Q: What are the target and the starting design?

A: The target is a death-on-curing family toxin from a type II toxin-antitoxin system of Coriobacteriia, possibly just one domain of it: MIRPIEPLDKETILEIHRRKIAHFGGLDGVRDEGLLEAALAQPWQGFGGTELYPSIEEKAARLGYEVISQHPFADGNKRTGAAVIGVLLRAHGYRFKPRTEEFYDMVYGIADGSKSYDDLVSFVRANALR

The binder is an antibody Fv, with its heavy chain (HC) and light chain (LC) each numbered sequentially: VH: QVQLQQSGAELVRPGTSVKISCKASGYAIRFYWIGWVKQRPGHGLEWIGDIFLFNGNTNYNEKFKGKATLTADTSSSTAYMQLSSLTSEDSAVYFCATGRGGLAYWGQGTTLTVSS VL: DIQMTQSSSSFSVSLGDRTTITCKASEDIDSKVAWFQQKPGNAPRLLISGAGTLQTGVPSRFSGSGSGKDYTLSITSLQTEDVATYYCQQLKRPPSTFGGGTKLEIK

Modelled complex:
């Protein structure tokens, strides 16, 4: 049986964030609880039995994009957003090993507004391997 | 795979409220939107709204805002629809339904009769 | 809101015949349409999603087609168990809306 795509639960993203802060520094904690909840829910938007982001690539990109762009954490939003993309893809049987410089440029581009969600989805599709 | 079990038929008086339940089960069921559909004889199917079992987020058909209130109990994977200020126009069969890429799974329906 | 119009409310058809049921949207819905079969006393059954994707367990005599505003459900070699009411549903944007239904009857 093919497993359905599962949301990343809040405790998991909080643990990813704590680990990134512990390793790279910065202020711990959630800056805006409502934005964090919205980011976790955004990949699952839909209506009437349909989904806006049906594939795992789209969902991973949506979650990463929201974390990077909406800043739910006090610090480490870029690092955490980048990490959750990989975590979600690996949980669903993919390897995600983009070139470090390219991924860095993508993440910063999302943070400064020069890269879109569509740019991120294309990047994830090009770098997610089964 | 997914199964939806609805609460039983209701006979109620005008001006009252009623709450219909939809207990969902299945693999990863908390990650599904539960939709609600109204069917009156001769009036076809109307989408009322849907609710995400994971966090309780809702989408409503504007026509049913103020009439229908959707809630969920995430621990029991049960969705609820409350219908308020009931009139004879609310007499119908109400279905819950869910799926990915379409409404593939339906409850058995709950008949509501609003009678003076 | 997007209106979904099923031009015929009922058809009388002979067993074994081919029949088509049409559904017209008030605007382009980009093939975001589903088709349902409903028999009295039962919940609707999803037959087709995405205009043409046949659901598991649905007989191959059912098919869907169309684009833009105009969509059809086709049944080849009509069987007695196909006597039912058929609904289309648009999934392009909220609120999701259904057609008024088309009832198939046997001559």

All structures and binding effects here are computed, and however plausible, none has been measured.

Q: How does the antibody sit?

A: Mostly over the target's loop from W44 to E51. HC W33 hydrogen-bonds to the backbone of W44, HC N59 to that of G46, HC D50 and LC Q89 to that of G48, and HC G102 to that of G49. Target F47 rests against HC D50, LC P94 and LC S96, and target W44 against HC F52 and R100. Off to the side, HC Y27 and F31 reach target E6 and P7. This design is the first baseline for comparison.

Q: What does HC G102->Y do? This CDR-H3 glycine makes a backbone-to-backbone hydrogen bond with target G49.

A: Predicted binding is greatly reduced, and the variant has no reliable pose. Such a close approach of backbones probably leaves no room for a tyrosine ring.

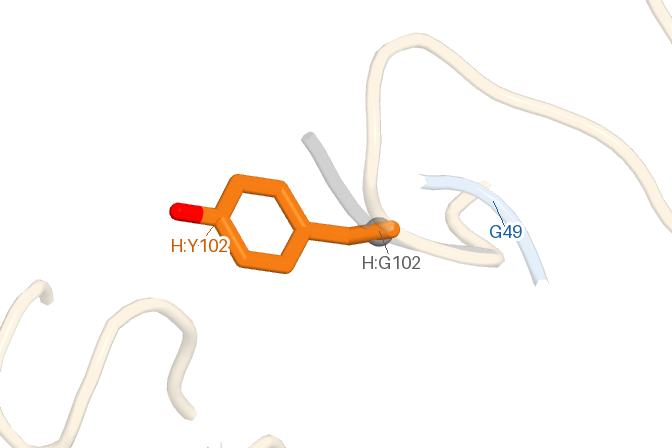
HC G102->Y near target G49, overlaid on the earlier pose, with the old residue gray, the new one orange and target residues blue. The close-ups each come from a single predicted structure, whose polar contacts are dashed; some don't hold up in repeat predictions, and the text doesn't count them.

Q: And LC S96->N, where the CDR-L3 serine lies against target F47?

A: That is a poorer predicted binder, whose placement is uncertain. Asparagine is still polar but takes more space, which may be scarce beside F47.

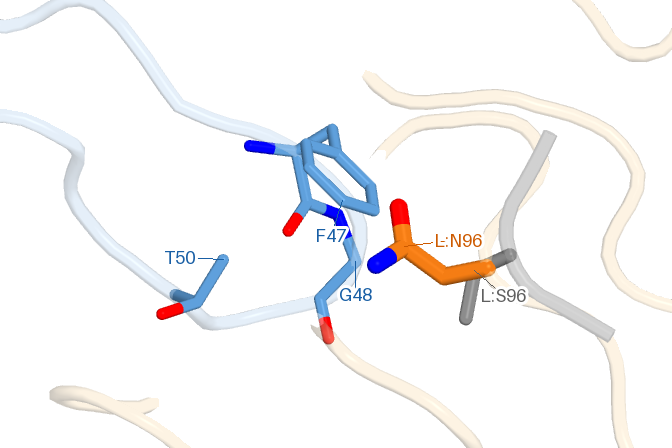
LC S96->N overlaid on the earlier pose, with target F47, G48 and T50.

Q: LC P94 also touches target F47. How does LC P94->S fare?

A: Predicted binding is essentially unchanged, so the baseline stays. Serine keeps the F47 contact, suggesting that the proline ring is dispensable. Elsewhere, HC F54 meets target P7, and HC R100 trades its packing against target E51 for a salt bridge.

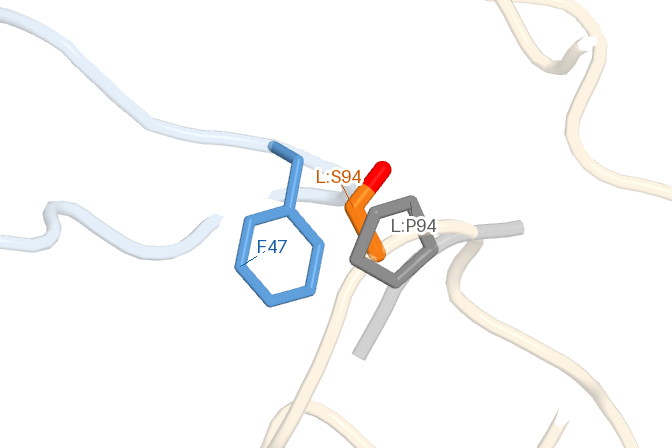
LC P94->S beside target F47.

Q: What about LC K92->R, at a lysine that only grazes target F47?

A: Predicted binding is improved, and this becomes the baseline. Arginine keeps the positive charge and still only grazes F47, but the pose shifts: HC F52 and F54 reach target P7, and HC R100 forms a salt bridge with target E51 in place of packing. The effect seems indirect, and the contacts don't fully explain it, since LC P94->S shares most of these changes without benefit.

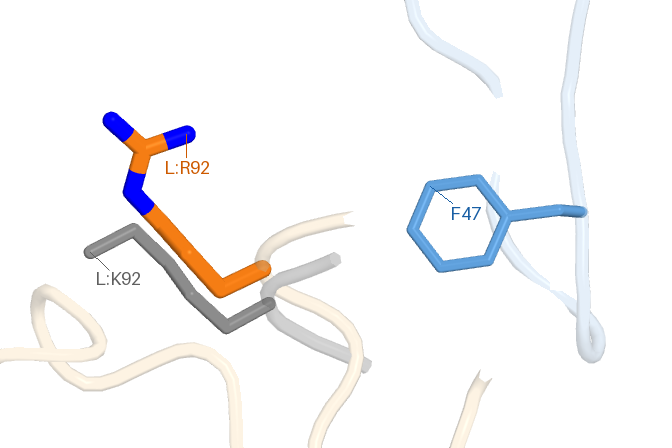
LC K92->R near target F47.

Q: HC G99, in CDR-H3, makes only faint contact with target G49. What happens with HC G99->A?

A: The variant is a much poorer predicted binder and cannot be placed with confidence. Only a methyl group is added, so the loop may rely on a backbone shape that glycine adopts easily.

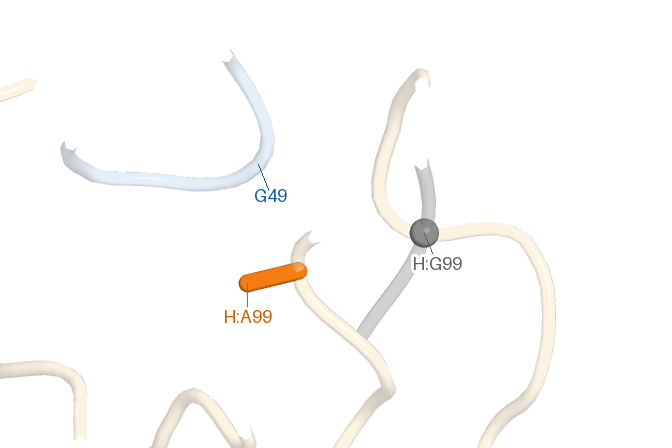
HC G99->A near target G49.

Q: In CDR-H2, HC F52 lies against target P7 and W44. What comes of HC F52->L?

A: It reduces predicted binding. Leucine loses P7 and hardly reaches W44. The hold on the target loop also rearranges: HC W33 gains contact with G46 and HC D50 with G49, but the hydrogen bonds from HC G102 to G49 and LC Q89 to G48 disappear, as does the HC L103 contact with G48. A broad aromatic face probably seats W44 better than a branched aliphatic side chain does.

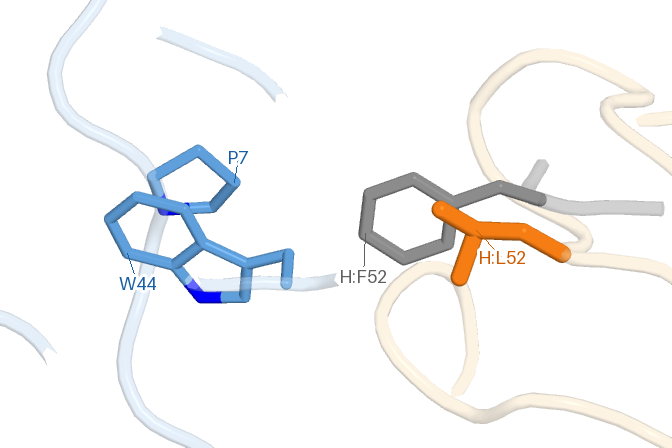
HC F52->L with target P7 and W44.

Q: Suppose HC G99->S, at the glycine skimming target G49, is paired with LC P94->G, at the proline against target F47?

A: Predicted binding is sharply reduced, with no dependable pose. The earlier alanine result makes HC position 99 a suspect, but glycine could also loosen CDR-L3, and the two effects can't be separated.

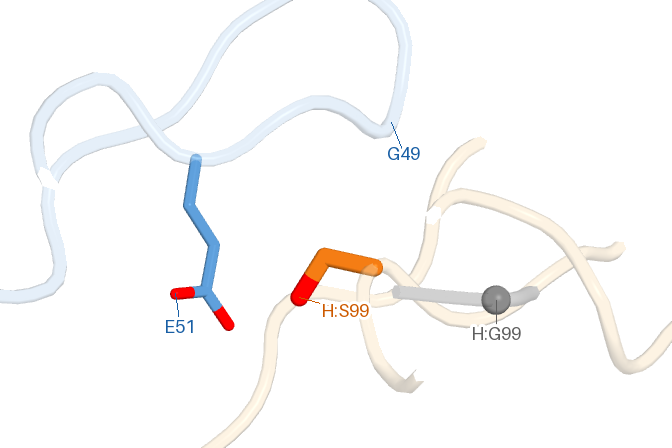
HC G99->S with target G49 and E51.

Q: How does LC S96->H go, replacing the serine next to target F47?

A: This is a far poorer predicted binder, and no convincing pose emerges. Histidine is larger than asparagine and the loss is larger too, consistent with a tight space against the target loop.

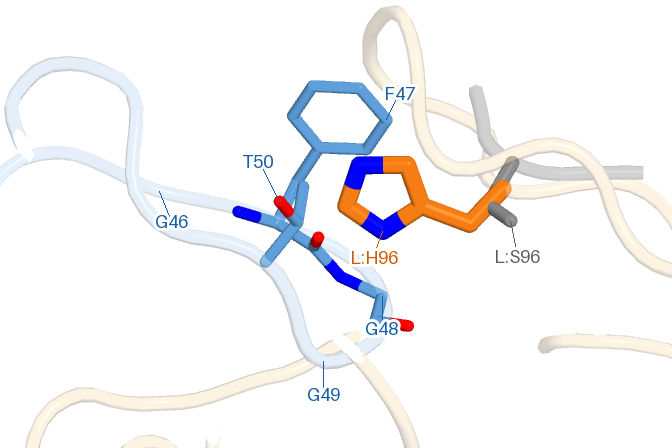
LC S96->H overlaid on the earlier pose, with target G46 through T50.

Q: LC R93 just brushes target F47. What does LC R93->F give?

A: Reduced predicted binding. Phenylalanine makes the same marginal contact, so the ring gains no real stacking with F47. The contacts don't explain the loss.

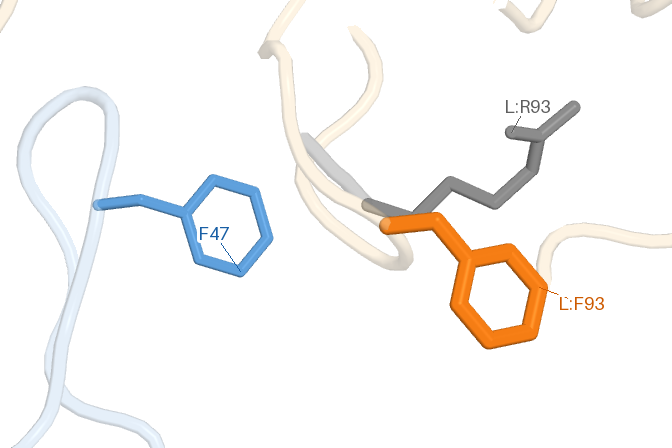
LC R93->F near target F47.

Q: What about HC G99->N, at the glycine that lightly touches target G49?

A: Predicted binding is heavily reduced, and the pose is unresolved. Asparagine can often stand in for glycine in unusual turns, but apparently not in this one.

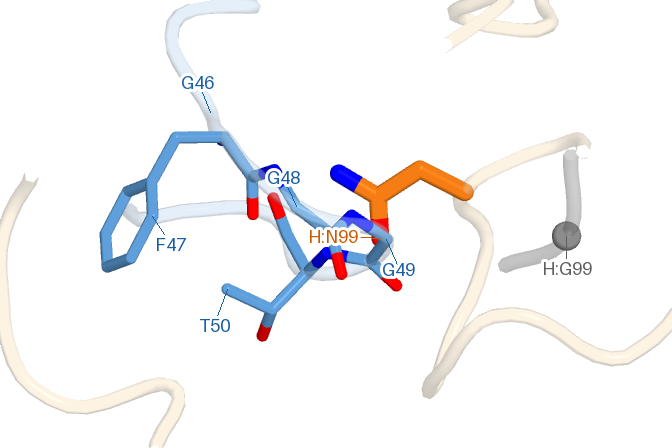
HC G99->N overlaid on the earlier pose, with target G46 through T50.

Q: And HC F52->H, for the phenylalanine against target P7 and W44?

A: It makes a much poorer predicted binder, lacking a trustworthy pose. Histidine is aromatic but smaller and more polar. Taken with leucine, this suggests that the site prefers a side chain that is both flat and hydrophobic.

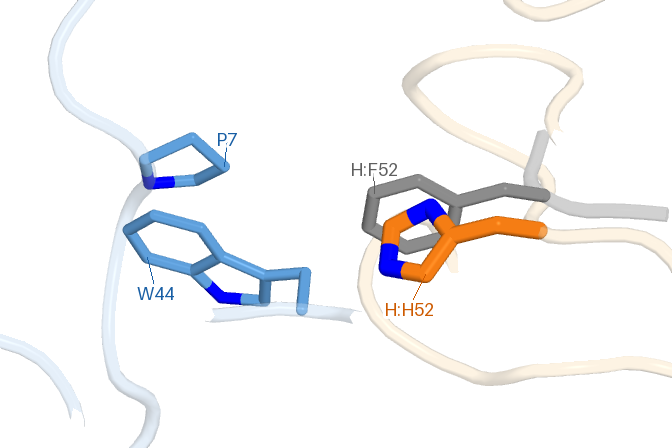
HC F52->H with target P7 and W44.

Q: HC G102 bonds to the backbone of target G49, and LC S96 touches target F47. What if HC G102->L and LC S96->P come together?

A: Predicted binding is greatly reduced, and no pose is well supported. Leucine may crowd the backbone contact, while proline removes a backbone NH and constrains CDR-L3. Both positions have resisted other changes, so either could be responsible.

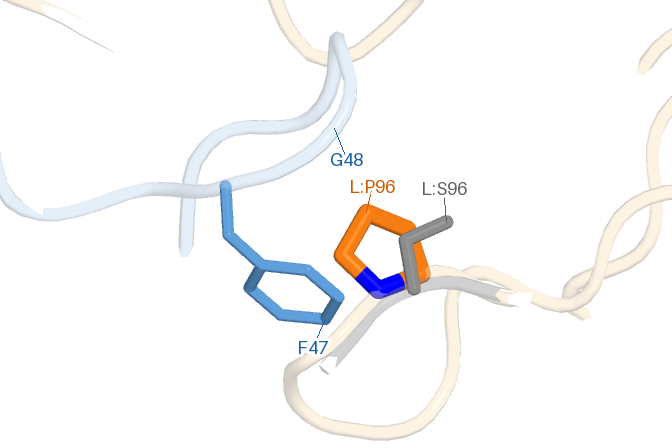
LC S96->P overlaid on the earlier pose, with target F47 and G48.

Q: What of HC D50->V with HC F54->M? The aspartate touches target F47 and hydrogen-bonds to the G48 backbone, and the phenylalanine rests on target P7.

A: The pair gives a far poorer predicted binder with no settled pose. Valine's side chain cannot make that hydrogen bond, which is a plausible cause, though neither mutation is seen alone.

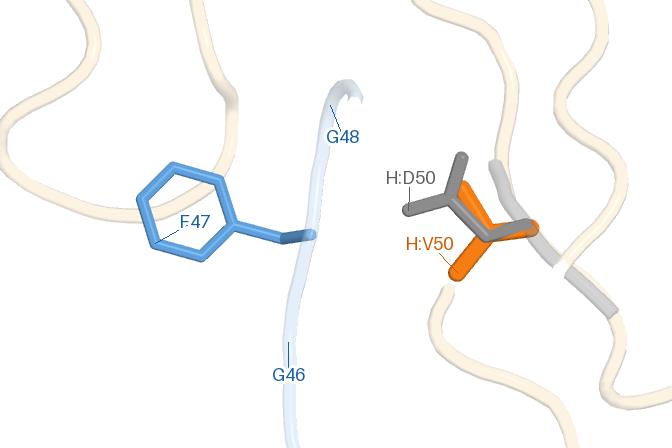
HC D50->V overlaid on the earlier pose, with target G46, F47 and G48.

Q: In the baseline's CDR-H1, HC Y27 lies against target M1, R3 and P4, and HC F31 against P4, E6 and P7. How do HC Y27->Q and HC F31->W fare together?

A: Predicted binding is greatly improved, and both mutations enter the baseline. The pose shifts, leaving HC Q27 without a steady partner while HC W31 contacts target P7, D9, L40 and W44. HC F52 and F54 move from target P7 to A41, HC W33 gains target Q45, and HC A28 leaves target P4. The large indole may help by bridging the N-terminal loop, the helix at L40 and W44, though release from the target's N-terminus could also matter. Neither mutation can be credited alone.

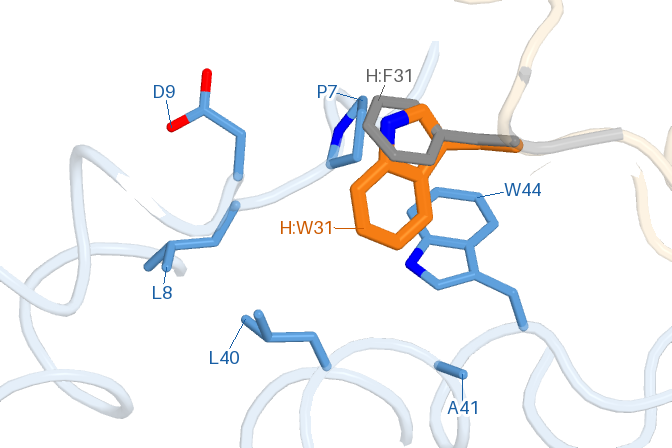
HC F31->W with target P7, L8, D9, L40, A41 and W44, the old binder overlaid on the new pose.

Q: On this baseline, what does HC G99->F do where the glycine skims target G49?

A: The variant is a poorer predicted binder, though it keeps a pose. The ring contacts target G48 and G49, and LC L91 also reaches G49. However, the baseline's backbone hydrogen bond from HC G101 to G49 is lost, along with HC R100's packing against target E51. Since small and large replacements all do worse, loop geometry is a likelier explanation than bulk alone. The milder loss here might reflect the different baseline.

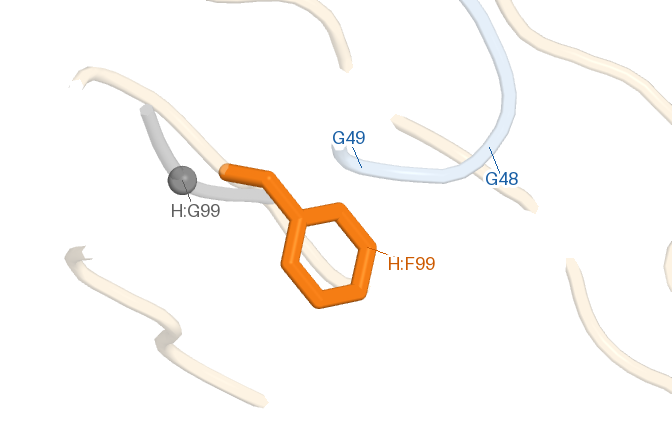
HC G99->F with target G48 and G49.

Q: HC F54 now rests on target A41. What happens with HC F54->L?

A: It is a better predicted binder and becomes the baseline. Leucine has no persistent contact with the target, so new packing doesn't account for the gain. A smaller side chain might ease the fit beside the helix, but that is conjecture.

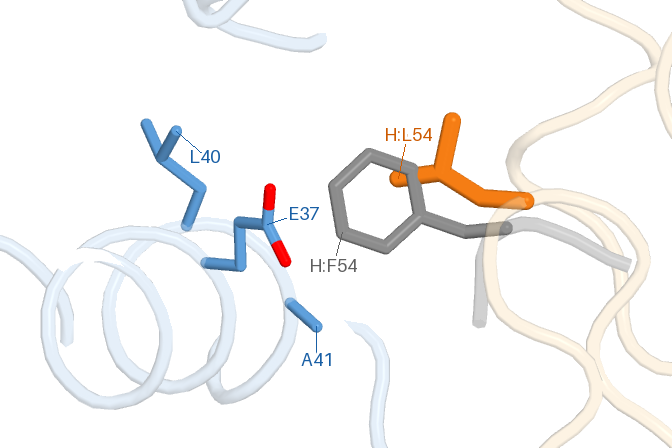
HC F54->L with target E37, L40 and A41.

Q: Which design is best overall?

A: The one carrying LC K92->R, HC Y27->Q, HC F31->W and HC F54->L: VH: QVQLQQSGAELVRPGTSVKISCKASGQAIRWYWIGWVKQRPGHGLEWIGDIFLLNGNTNYNEKFKGKATLTADTSSSTAYMQLSSLTSEDSAVYFCATGRGGLAYWGQGTTLTVSS VL: DIQMTQSSSSFSVSLGDRTTITCKASEDIDSKVAWFQQKPGNAPRLLISGAGTLQTGVPSRFSGSGSGKDYTLSITSLQTEDVATYYCQQLRRPPSTFGGGTKLEIK

It is a far better predicted binder than the starting design, with a confidently modelled interface. In this model, HC Q27 does hydrogen-bond to target E6, and HC A28 touches target P7.

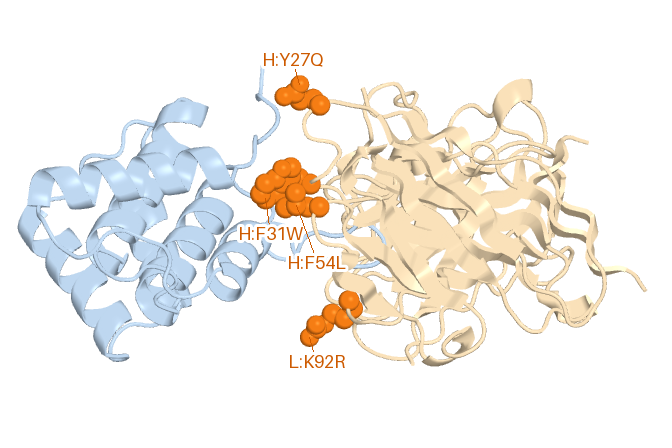
The final complex, with the target pale blue, the binder pale orange and the side chains that differ from the start as orange spheres.

Q: So what does this target want from a binder?

A: The predictions favor a close grip on its glycine-rich loop, largely through backbone hydrogen bonds: HC W33 to W44, HC D50 and LC Q89 to G48, and HC G101 and G102 to G49. HC W47, HC L103 and LC L91 add hydrophobic packing. They favor glycine at HC 99 and 102, and a small serine at LC 96 beside target F47, while LC 94 accepts proline or serine.

Around target W44, they favor large hydrophobic aromatics: phenylalanine at HC 52, and tryptophan at HC 31, seen only alongside HC Q27. At the rim, they prefer arginine at LC 92 and 93 and leucine at HC 54, for less clear reasons.

They argue against adding side chains to those CDR-H3 glycines, enlarging LC 96, making HC 52 aliphatic or polar, and trading backbone hydrogen bonds for extra packing.